# Nanobody design against a SnoaL-like domain-containing protein

The target is a SnoaL-like domain-containing protein from Pseudomonadota.

Target sequence: MALFEKLVKSLESNTADDYLELLHPEYVFVRHQSGEEVAKEAWSATVTGMFNAMAEGKLSWSDTRCLYENDDILVYHNIGTFPDGTKESIIAVHTLRDGKIIRTESGATPLNL

Starting nanobody, numbered sequentially rather than by an antibody scheme: QVQLVESGGGLVQAGGSLRLACIASGRTSGIRSMAWFRQAPGKEREFVAAISRRGDGTYYGESVKGRFTISRDNAKNTVYLQMNRLKPEDTAVYFCAAATEGFGFFRSESGYEFWGQGTQVTVSS

Computed backbone of the complex, before any changes:
Amino acid sequence: MALFEKLVKSLESNTADDYLELLHPEYVFVRHQSGEEVAKEAWSATVTGMFNAMAEGKLSWSDTRCLYENDDILVYHNIGTFPDGTKESIIAVHTLRDGKIIRTESGATPLNL
Amino acid sequence: QVQLVESGGGLVQAGGSLRLACIASGRTSGIRSMAWFRQAPGKEREFVAAISRRGDGTYYGESVKGRFTISRDNAKNTVYLQMNRLKPEDTAVYFCAAATEGFGFFRSESGYEFWGQGTQVTVSS
């Protein structure tokens, strides 16, 4: 199963476990504006909160599409509807290592301002 | 760059009230949810309250629910924390935090990109 397919299936789960399994031990999330890198341990708390919000119907993903994938990179698009009622069109870039995500960089365009 | 500046801290007797304010400046148009966290000496930072971008969703830590009220005035880029029936256990440095991503899910520090320097609240018995 390609990593994009695993990612999509993980987002259909009720728990963060499958998503967190896709993350390399040295994973970092790169913040949109500051460029600060958030390590896996700290980011895992945010991922858990994301899945709790999804389970409560307060966060959802739509229009999820793979734009490019090989052994080194996964680029995808989706639309996030967030707990504060905002929608964003998101392009995310996952750098891959050993079949796992080691780095996420992304940008988001607000849709309902 | 977003800067957050807290104010309104101080010394108060148990049972009293304080109102904290956090003014955001800089590139504030990207700010989504905002929150208050607190840190007592020797403890990890604890979630206190969060408010959605439009102000209609509010969320509270269990230890403050019913006593604290978060609100915001988007015209002033300011978030407030009204703290009533204060207890010595509420003594802490209170930090304002702002999320610019959709990941400000109330309790997680890592969902908040920008942080203030904090304001001290001391509750005496």
């Amino acid at each position: 199963m390609a990593l994009f397919e695993k990612l999509v299936k993980s987002l259909e789960s009720n728990t963060a476990d499958d998503y967190l399994e896709l993350l390399h031990p040295e994973y970092v999330f790169v913040r949109h504006q500051s460029g600060e890198e958030v390590a896996k341990e700290a980011w895992s708390a945010t991922v858990t909160g994301m899945f709790n919000a999804m389970a409560e119907g307060k966060l959802s993903w739509s229009d999820t599409r793979c734009l490019y994938e090989n052994d080194d990179i996964l680029v995808y698009h989706n639309i996030g509807t967030f707990p504060d009622g905002t929608k964003e069109s998101i392009i995310a870039v996952h750098t891959l290592r050993d079949g796992k995500i080691i780095r996420t960089e992304s940008g988001a365009t607000p849709l309902n301002l | 760059q977003v800067q957050l500046v807290e104010s309104g801290g101080g010394l108060v007797q148990a049972g009293g009230s304080l109102r904290l304010a956090c003014i955001a400046s800089g590139r504030t148009s990207g700010i989504r949810s905002m929150a208050w966290f607190r840190q007592a000496p020797g403890k990890e930072r604890e979630f206190v309250a969060a408010i959605s971008r439009r102000g209609d969703g509010t969320y509270y830590g269990e230890s403050v629910k019913g006593r604290f009220t978060i609100s915001r005035d988007n015209a002033k880029n300011t978030v407030y924390l009204q703290m009533n029936r204060l207890k010595p256990e509420d003594t802490a440095v209170y930090f304002c935090a702002a999320a610019t991503e959709g990941f400000g899910f109330f309790r997680s520090e890592s969902g908040y990109e920008f942080w203030g320097q904090g304001t001290q609240v001391t509750v005496s018995s």

All structures and binding effects described here are computed predictions, and none has been measured.

## Round 1: Positions 52 and 54

Isoleucine in place of the binder's Ser52, with lysine in place of Arg54, is disfavored by the calculation. In CDR2, Ser52 rests against target Asp84, while Arg54 only grazes Asp84 and Gly85. The variant has no reliable pose, but a branched hydrocarbon may be a poor neighbor for that carboxylate.

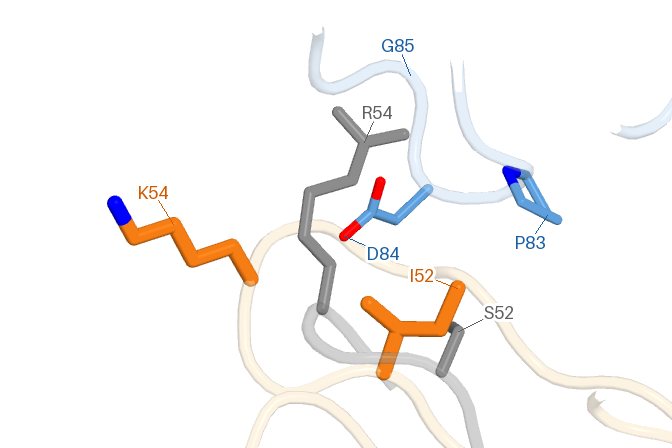
Isoleucine 52 and lysine 54 near target Pro83, Asp84 and Gly85, with old side chains gray, new ones orange and target residues blue. Throughout, dashed lines are the polar contacts of just the one model drawn; the text counts only contacts that most of the models share.

## Round 2: Positions 32, 52 and 105

The binder takes lysine in place of Arg32, methionine in place of Ser52 and leucine in place of Phe105, and the calculation disfavors the set. Arg32, in CDR1, forms salt bridges with target Asp84 and Glu88 and hydrogen-bonds to Thr86, a network lysine may struggle to span. Phe105, in CDR3, touches target Gly49 and Pro83. The variant's placement is uncertain.

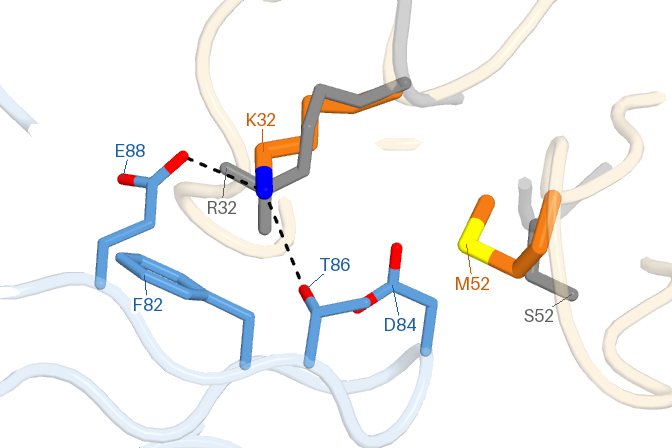
Lysine 32 and methionine 52 with target Phe82, Asp84, Thr86 and Glu88.

## Round 3: Positions 102 and 108

Serine in place of Gly102 and alanine in place of Ser108, both in CDR3, are favored by the calculation and give a new lead. Ser102 meets target Phe82, which glycine only brushed. Ala108 trades a hydrogen bond to target Thr46 for packing against it, and still touches Ala45. Binder Phe106 also reaches target Leu59, so closer nonpolar contact may outweigh the lost bond.

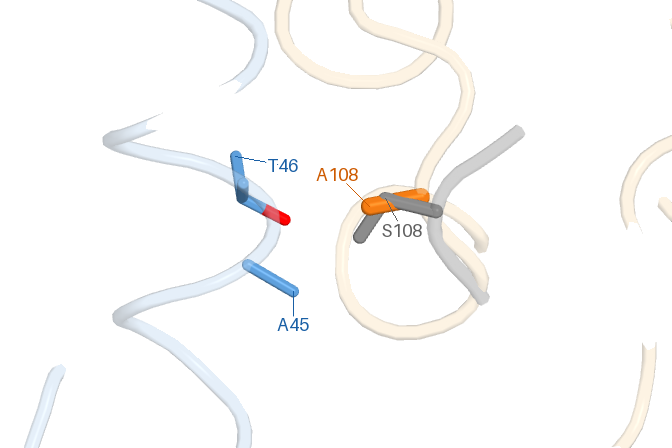
Alanine 108 beside target Ala45 and Thr46.

## Round 4: Positions 55 and 111

Alanine in place of Gly55 and asparagine in place of Gly111 are strongly disfavored relative to the current lead. Gly55 hardly reaches target Asp84, whereas Gly111 hydrogen-bonds through its backbone to target Thr46. A side chain at 111 might disturb that close approach, though no dependable pose shows it.

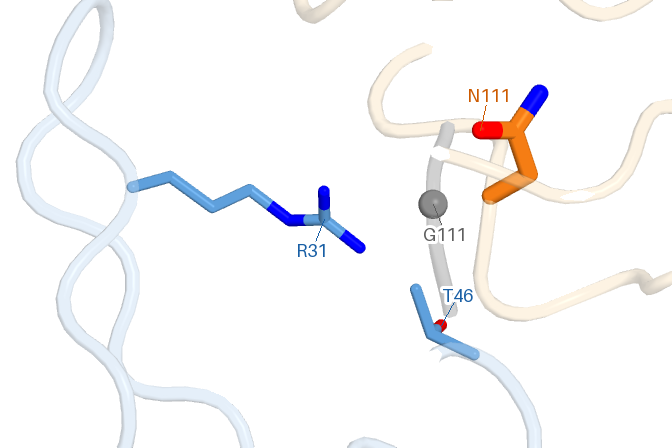
Asparagine 111 near target Arg31 and Thr46.

## Round 5: Positions 55 and 110

With isoleucine in place of Gly55 and lysine in place of Ser110, the design is heavily disfavored. Binder Ser110 nestles against target Ala42 and Trp43, hydrogen-bonding to Thr46 and the Ala42 backbone while its own backbone bonds to Arg31. Lysine is probably too long for this niche, and the model cannot place the variant reliably.

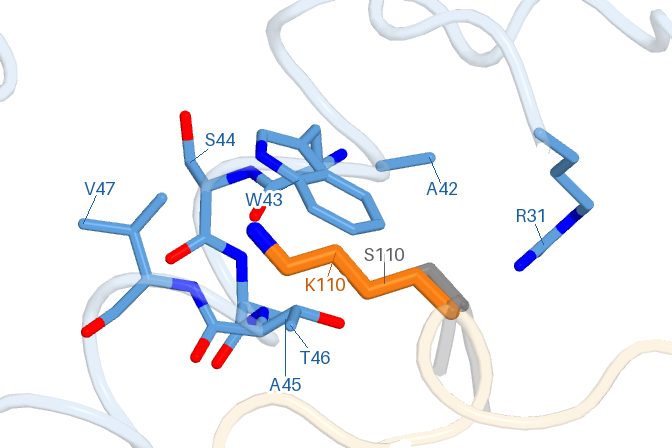
Lysine 110, overlaid on the earlier pose, with target Arg31, Ala42, Trp43 and Thr46.

## Round 6: Positions 102 and 103

Phenylalanine in place of Ser102, paired with valine in place of Phe103, is strongly disfavored by the calculation. The Phe103 ring lies against target Phe29, Trp43 and Thr46. Valine likely underfills this largely aromatic site, and a ring at 102 could crowd target Phe82. No trustworthy pose separates these possibilities.

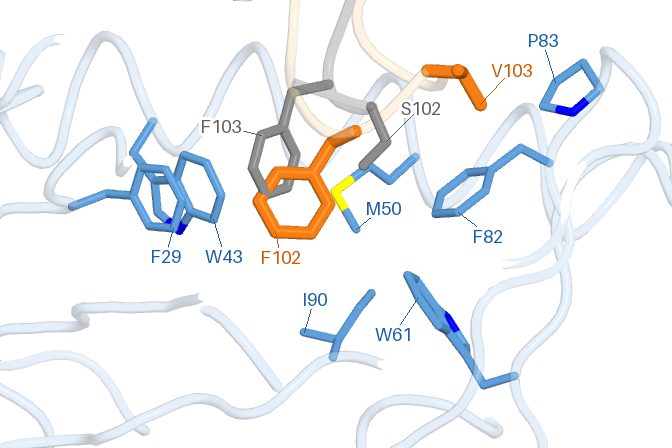
Phenylalanine 102 and valine 103 among target Phe29, Trp43, Met50 and Phe82.

## Round 7: Positions 101 and 102

Glutamine in place of Glu101 and leucine in place of Ser102 are disfavored. Glu101 touches target Arg31 and His32 and bonds to the His32 backbone; glutamine bonds to target Ser106 instead. Leucine contacts both Phe82 and Glu88 on the target, while binder Arg32 loses its salt bridge to Asp84. The added packing apparently does not offset these polar losses.

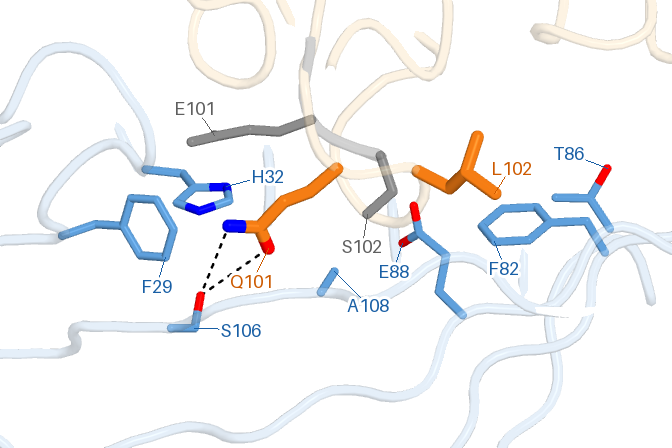
Glutamine 101 and leucine 102 with target His32, Phe82, Glu88 and Ser106.

## Round 8: Positions 106 and 111

Isoleucine in place of Phe106 and arginine in place of Gly111 leave the design strongly disfavored. Binder Phe106 spans a hydrophobic patch of target Gly49, Met50, Ala53, Leu59, Phe82 and Pro83, which isoleucine would probably cover less fully. Arginine also brings bulk and positive charge near target Arg31. The binding mode is unresolved.

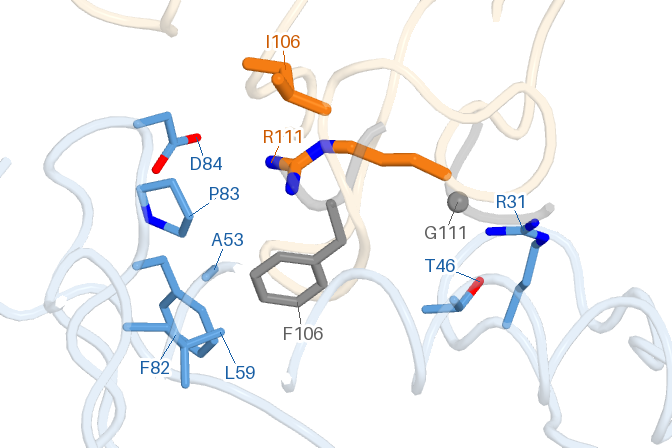
Isoleucine 106 and arginine 111 with target Arg31, Thr46, Leu59 and Phe82.

## Round 9: Positions 105 and 110

Tryptophan in place of Phe105, together with arginine in place of Ser110, is disfavored by a wide margin. In the current lead, Phe105 lies along target Phe82, Pro83 and Asp84. The variant finds no convincing pose, and because Ser110 again gives way to a long cation, tryptophan's own effect is unclear.

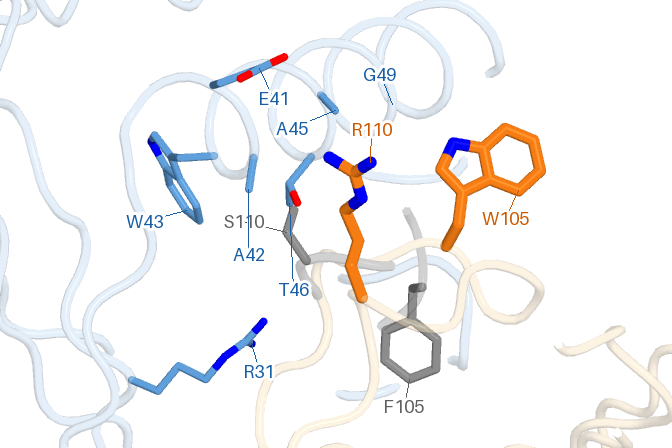
Arginine 110 and tryptophan 105 with target Arg31, Ala42, Thr46 and Gly49.

## Round 10: Positions 55 and 112

Threonine in place of Gly55 and phenylalanine in place of Tyr112 are strongly favored by the calculation, and both carry forward. Thr55 presses against target Asp84 and hydrogen-bonds to its backbone. Nearby, binder Ser52 gains a bond to Asp84, and Arg54 gains a salt bridge to target Glu88 and contact with Pro110. Either ring at 112 only skims target Arg31, suggesting that the gain comes from CDR2, although neither mutation is tested alone.

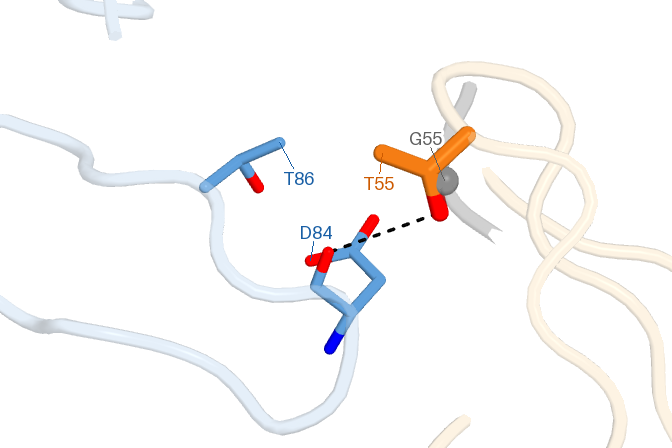
Threonine 55 beside target Asp84 and Thr86.

## Round 11: Positions 53, 102 and 113

Tryptophan in place of Arg53, glycine in place of Ser102 and aspartate in place of Glu113 are favored, and this variant becomes the current lead. Neither residue at 53 has a lasting target contact, Gly102 loosens contact with target Phe82, and Asp113 stays against target Arg31.

Binder Arg54 gains a hydrogen bond to Thr86, and the Phe112 backbone gains one to Arg31. However, binder Thr55 and Tyr59 lose their bonds to the backbone of the target's Pro83–Asp84 loop. These contacts do not clearly explain the improvement.

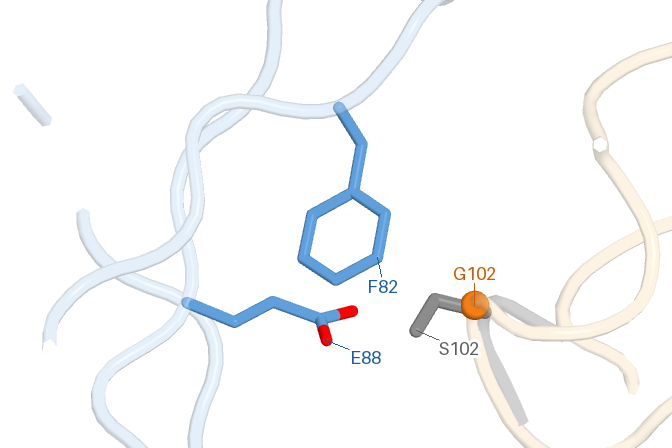
Glycine 102 near target Phe82 and Glu88.

## Round 12: Positions 101 and 112

Given tyrosine in place of Glu101 and tryptophan in place of Phe112, the calculation strongly disfavors the binder. Tyrosine touches target His32 but swaps the bond to its backbone for one to the backbone of target Ser106. Trp112 loses the backbone bond to target Arg31. A new salt bridge from binder Asp113 to Arg31 seems insufficient compensation.

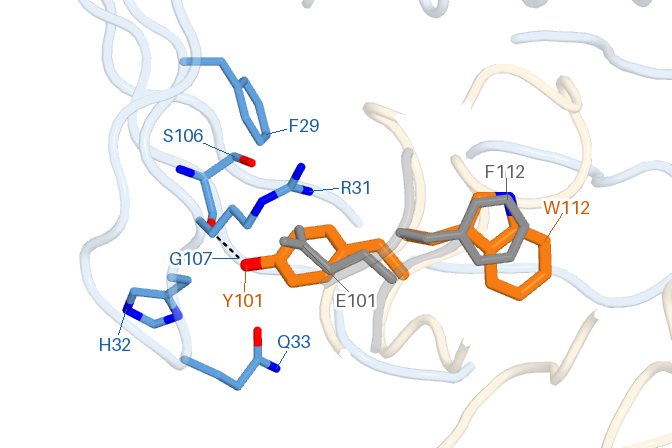
Tyrosine 101 and tryptophan 112 with target Arg31, His32 and Ser106.

## Round 13: Positions 103 and 113

Leucine in place of Phe103 and glutamine in place of Asp113 are sharply disfavored. Leucine keeps the same target neighbors, Phe29, Trp43 and Thr46, but neutral Gln113 scarcely reaches Arg31. Farther away, binder Arg54 loses its hold on target Thr86, Glu88 and Pro110. That loss may matter more than the contacts gained by binder Tyr59 and Glu101.

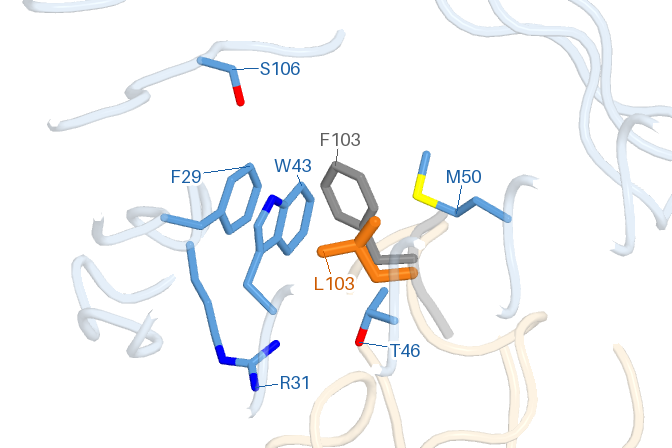
Leucine 103 among target Phe29, Trp43, Thr46 and Met50.

## Round 14: Positions 54 and 110

Lysine in place of Arg54, combined with tyrosine in place of Ser110, is strongly disfavored by the calculation. Lysine keeps the charge but lacks the branched guanidinium that engages target Thr86 and Glu88 together. Tyrosine likely overfills the space by target Ala42 and Trp43. No credible pose emerges to confirm either explanation.

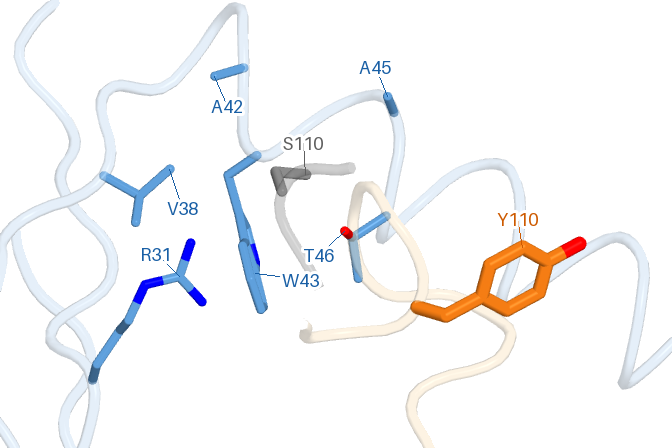
Tyrosine 110, overlaid on the earlier pose, with target Arg31, Ala42, Trp43 and Thr46.

## Round 15: Positions 102 and 112

Isoleucine in place of Gly102 and glutamate in place of Phe112 are heavily disfavored. Gly102 lightly touches target Phe82 and Glu88, where a branched side chain may fit poorly. Removing the ring at 112 could unsettle the backbone that bonds to target Arg31. The variant's position is too uncertain to tell.

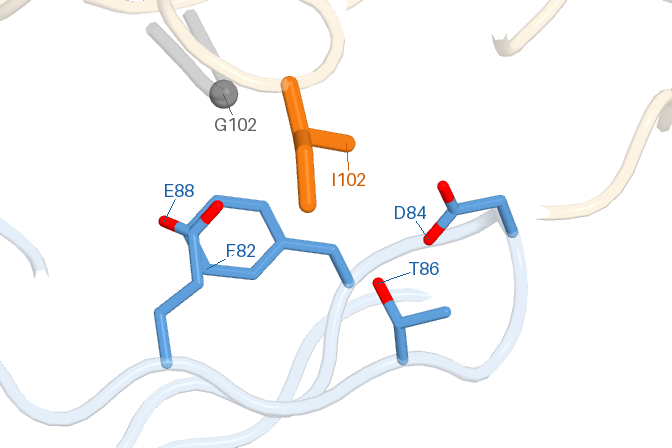
Isoleucine 102, overlaid on the earlier pose, with target Phe82, Asp84, Thr86 and Glu88.

## Round 16: Positions 52, 106 and 111

Asparagine in place of Ser52, glutamate in place of Phe106 and serine in place of Gly111 are strongly disfavored. The binder adopts a different pose: Asn52 loses target Asp84, Ser111 bonds to target Arg31 instead of Thr46, and Glu106 leaves the hydrophobic patch to graze those same residues. The cost of burying a carboxylate could explain the shift.

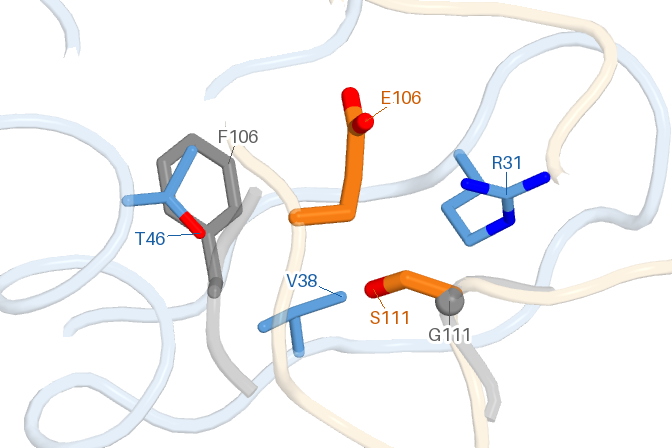
Glutamate 106 and serine 111 with target Arg31, Val38 and Thr46, the old binder overlaid on the new pose.

## Round 17: Positions 103 and 106

Asparagine in place of Phe103 and isoleucine in place of Phe106 are disfavored by a large margin. This removes the rings lying against target Trp43 and Met50, respectively. No reliable pose remains, plausibly because a polar amide and a smaller hydrocarbon cannot cover the same nonpolar surface.

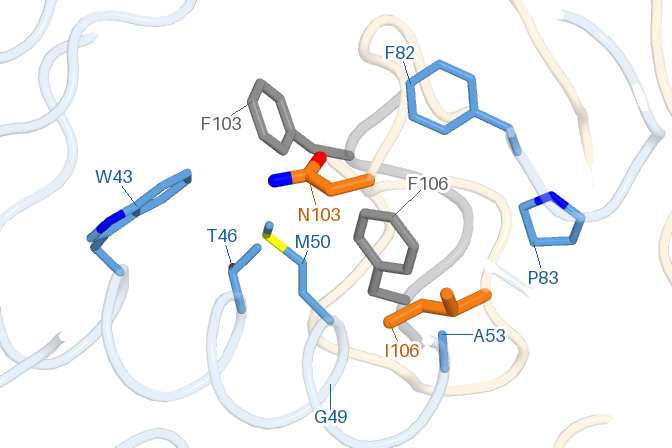
Isoleucine 106 and asparagine 103 with target Trp43, Thr46, Met50 and Phe82.

## Round 18: Positions 105, 106 and 110

With methionine in place of Phe105, threonine in place of Phe106 and glutamine in place of Ser110, the variant is strongly disfavored by the calculation. The rings that meet target Pro83 are gone, and a longer side chain replaces the serine bonded to target Thr46. Lost packing and crowding may both contribute, but the pose is undetermined.

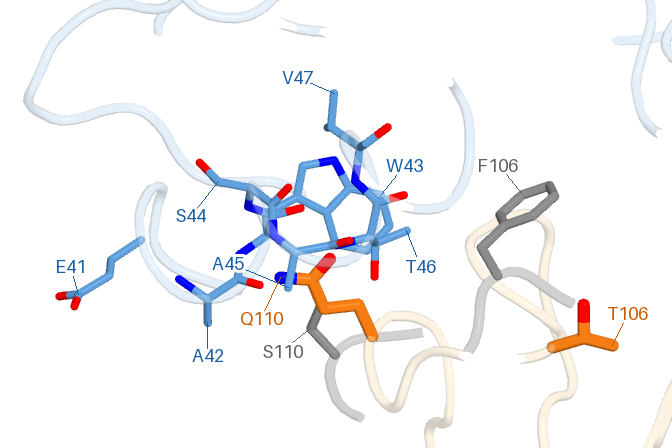
Threonine 106 and glutamine 110, overlaid on the earlier pose, with target Ala42, Trp43 and Thr46.

## Round 19: Positions 54 and 113

Serine in place of Arg54 and isoleucine in place of Asp113 are strongly disfavored. Serine cannot form arginine's salt bridge to target Glu88, and isoleucine removes the negative charge beside target Arg31. Either change might explain why the model finds no dependable placement.

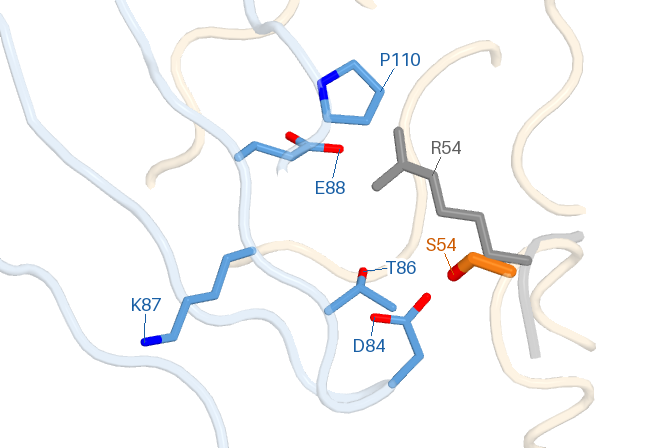
Serine 54, overlaid on the earlier pose, with target Asp84, Thr86, Glu88 and Pro110.

## What the target asks of a binder

The best design comes from round 11 and differs from the start at Trp53, Thr55, Ala108, Phe112 and Asp113. The calculation strongly favors it over the starting nanobody and predicts its interface with confidence.

Final sequence: QVQLVESGGGLVQAGGSLRLACIASGRTSGIRSMAWFRQAPGKEREFVAAISWRTDGTYYGESVKGRFTISRDNAKNTVYLQMNRLKPEDTAVYFCAAATEGFGFFRAESGFDFWGQGTQVTVSS

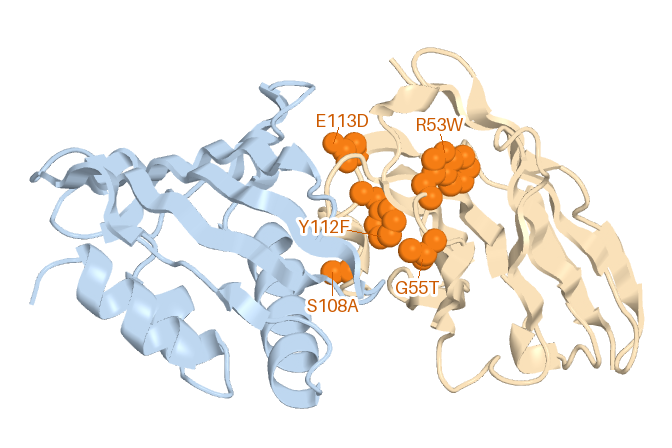
The final complex, with the target pale blue, the binder pale orange and side chains that differ from the start as orange spheres.

Because every round combines mutations, preferences at individual positions are inferences. The predictions favor phenylalanine at binder positions 103, 105 and 106, covering the target's nonpolar surface from Phe29 and Trp43 across to Leu59 and Pro83. Around target Asp84, Thr86 and Glu88, they favor arginine at 32 and 54, supported by small hydroxyl side chains at 52 and 55.

Along the target helix bearing Ala42 and Thr46, the preferred binder residues are small: Ala108, Ser110 and Gly111. Near target Arg31 and His32, the predictions favor Glu101, Phe112 for its backbone bond, and an acidic residue at 113.

The predictions argue against enlarging positions 52, 110 or 111, going beyond serine in size at 102, replacing the CDR3 phenylalanines, or assuming that lysine can stand in for the interface arginines.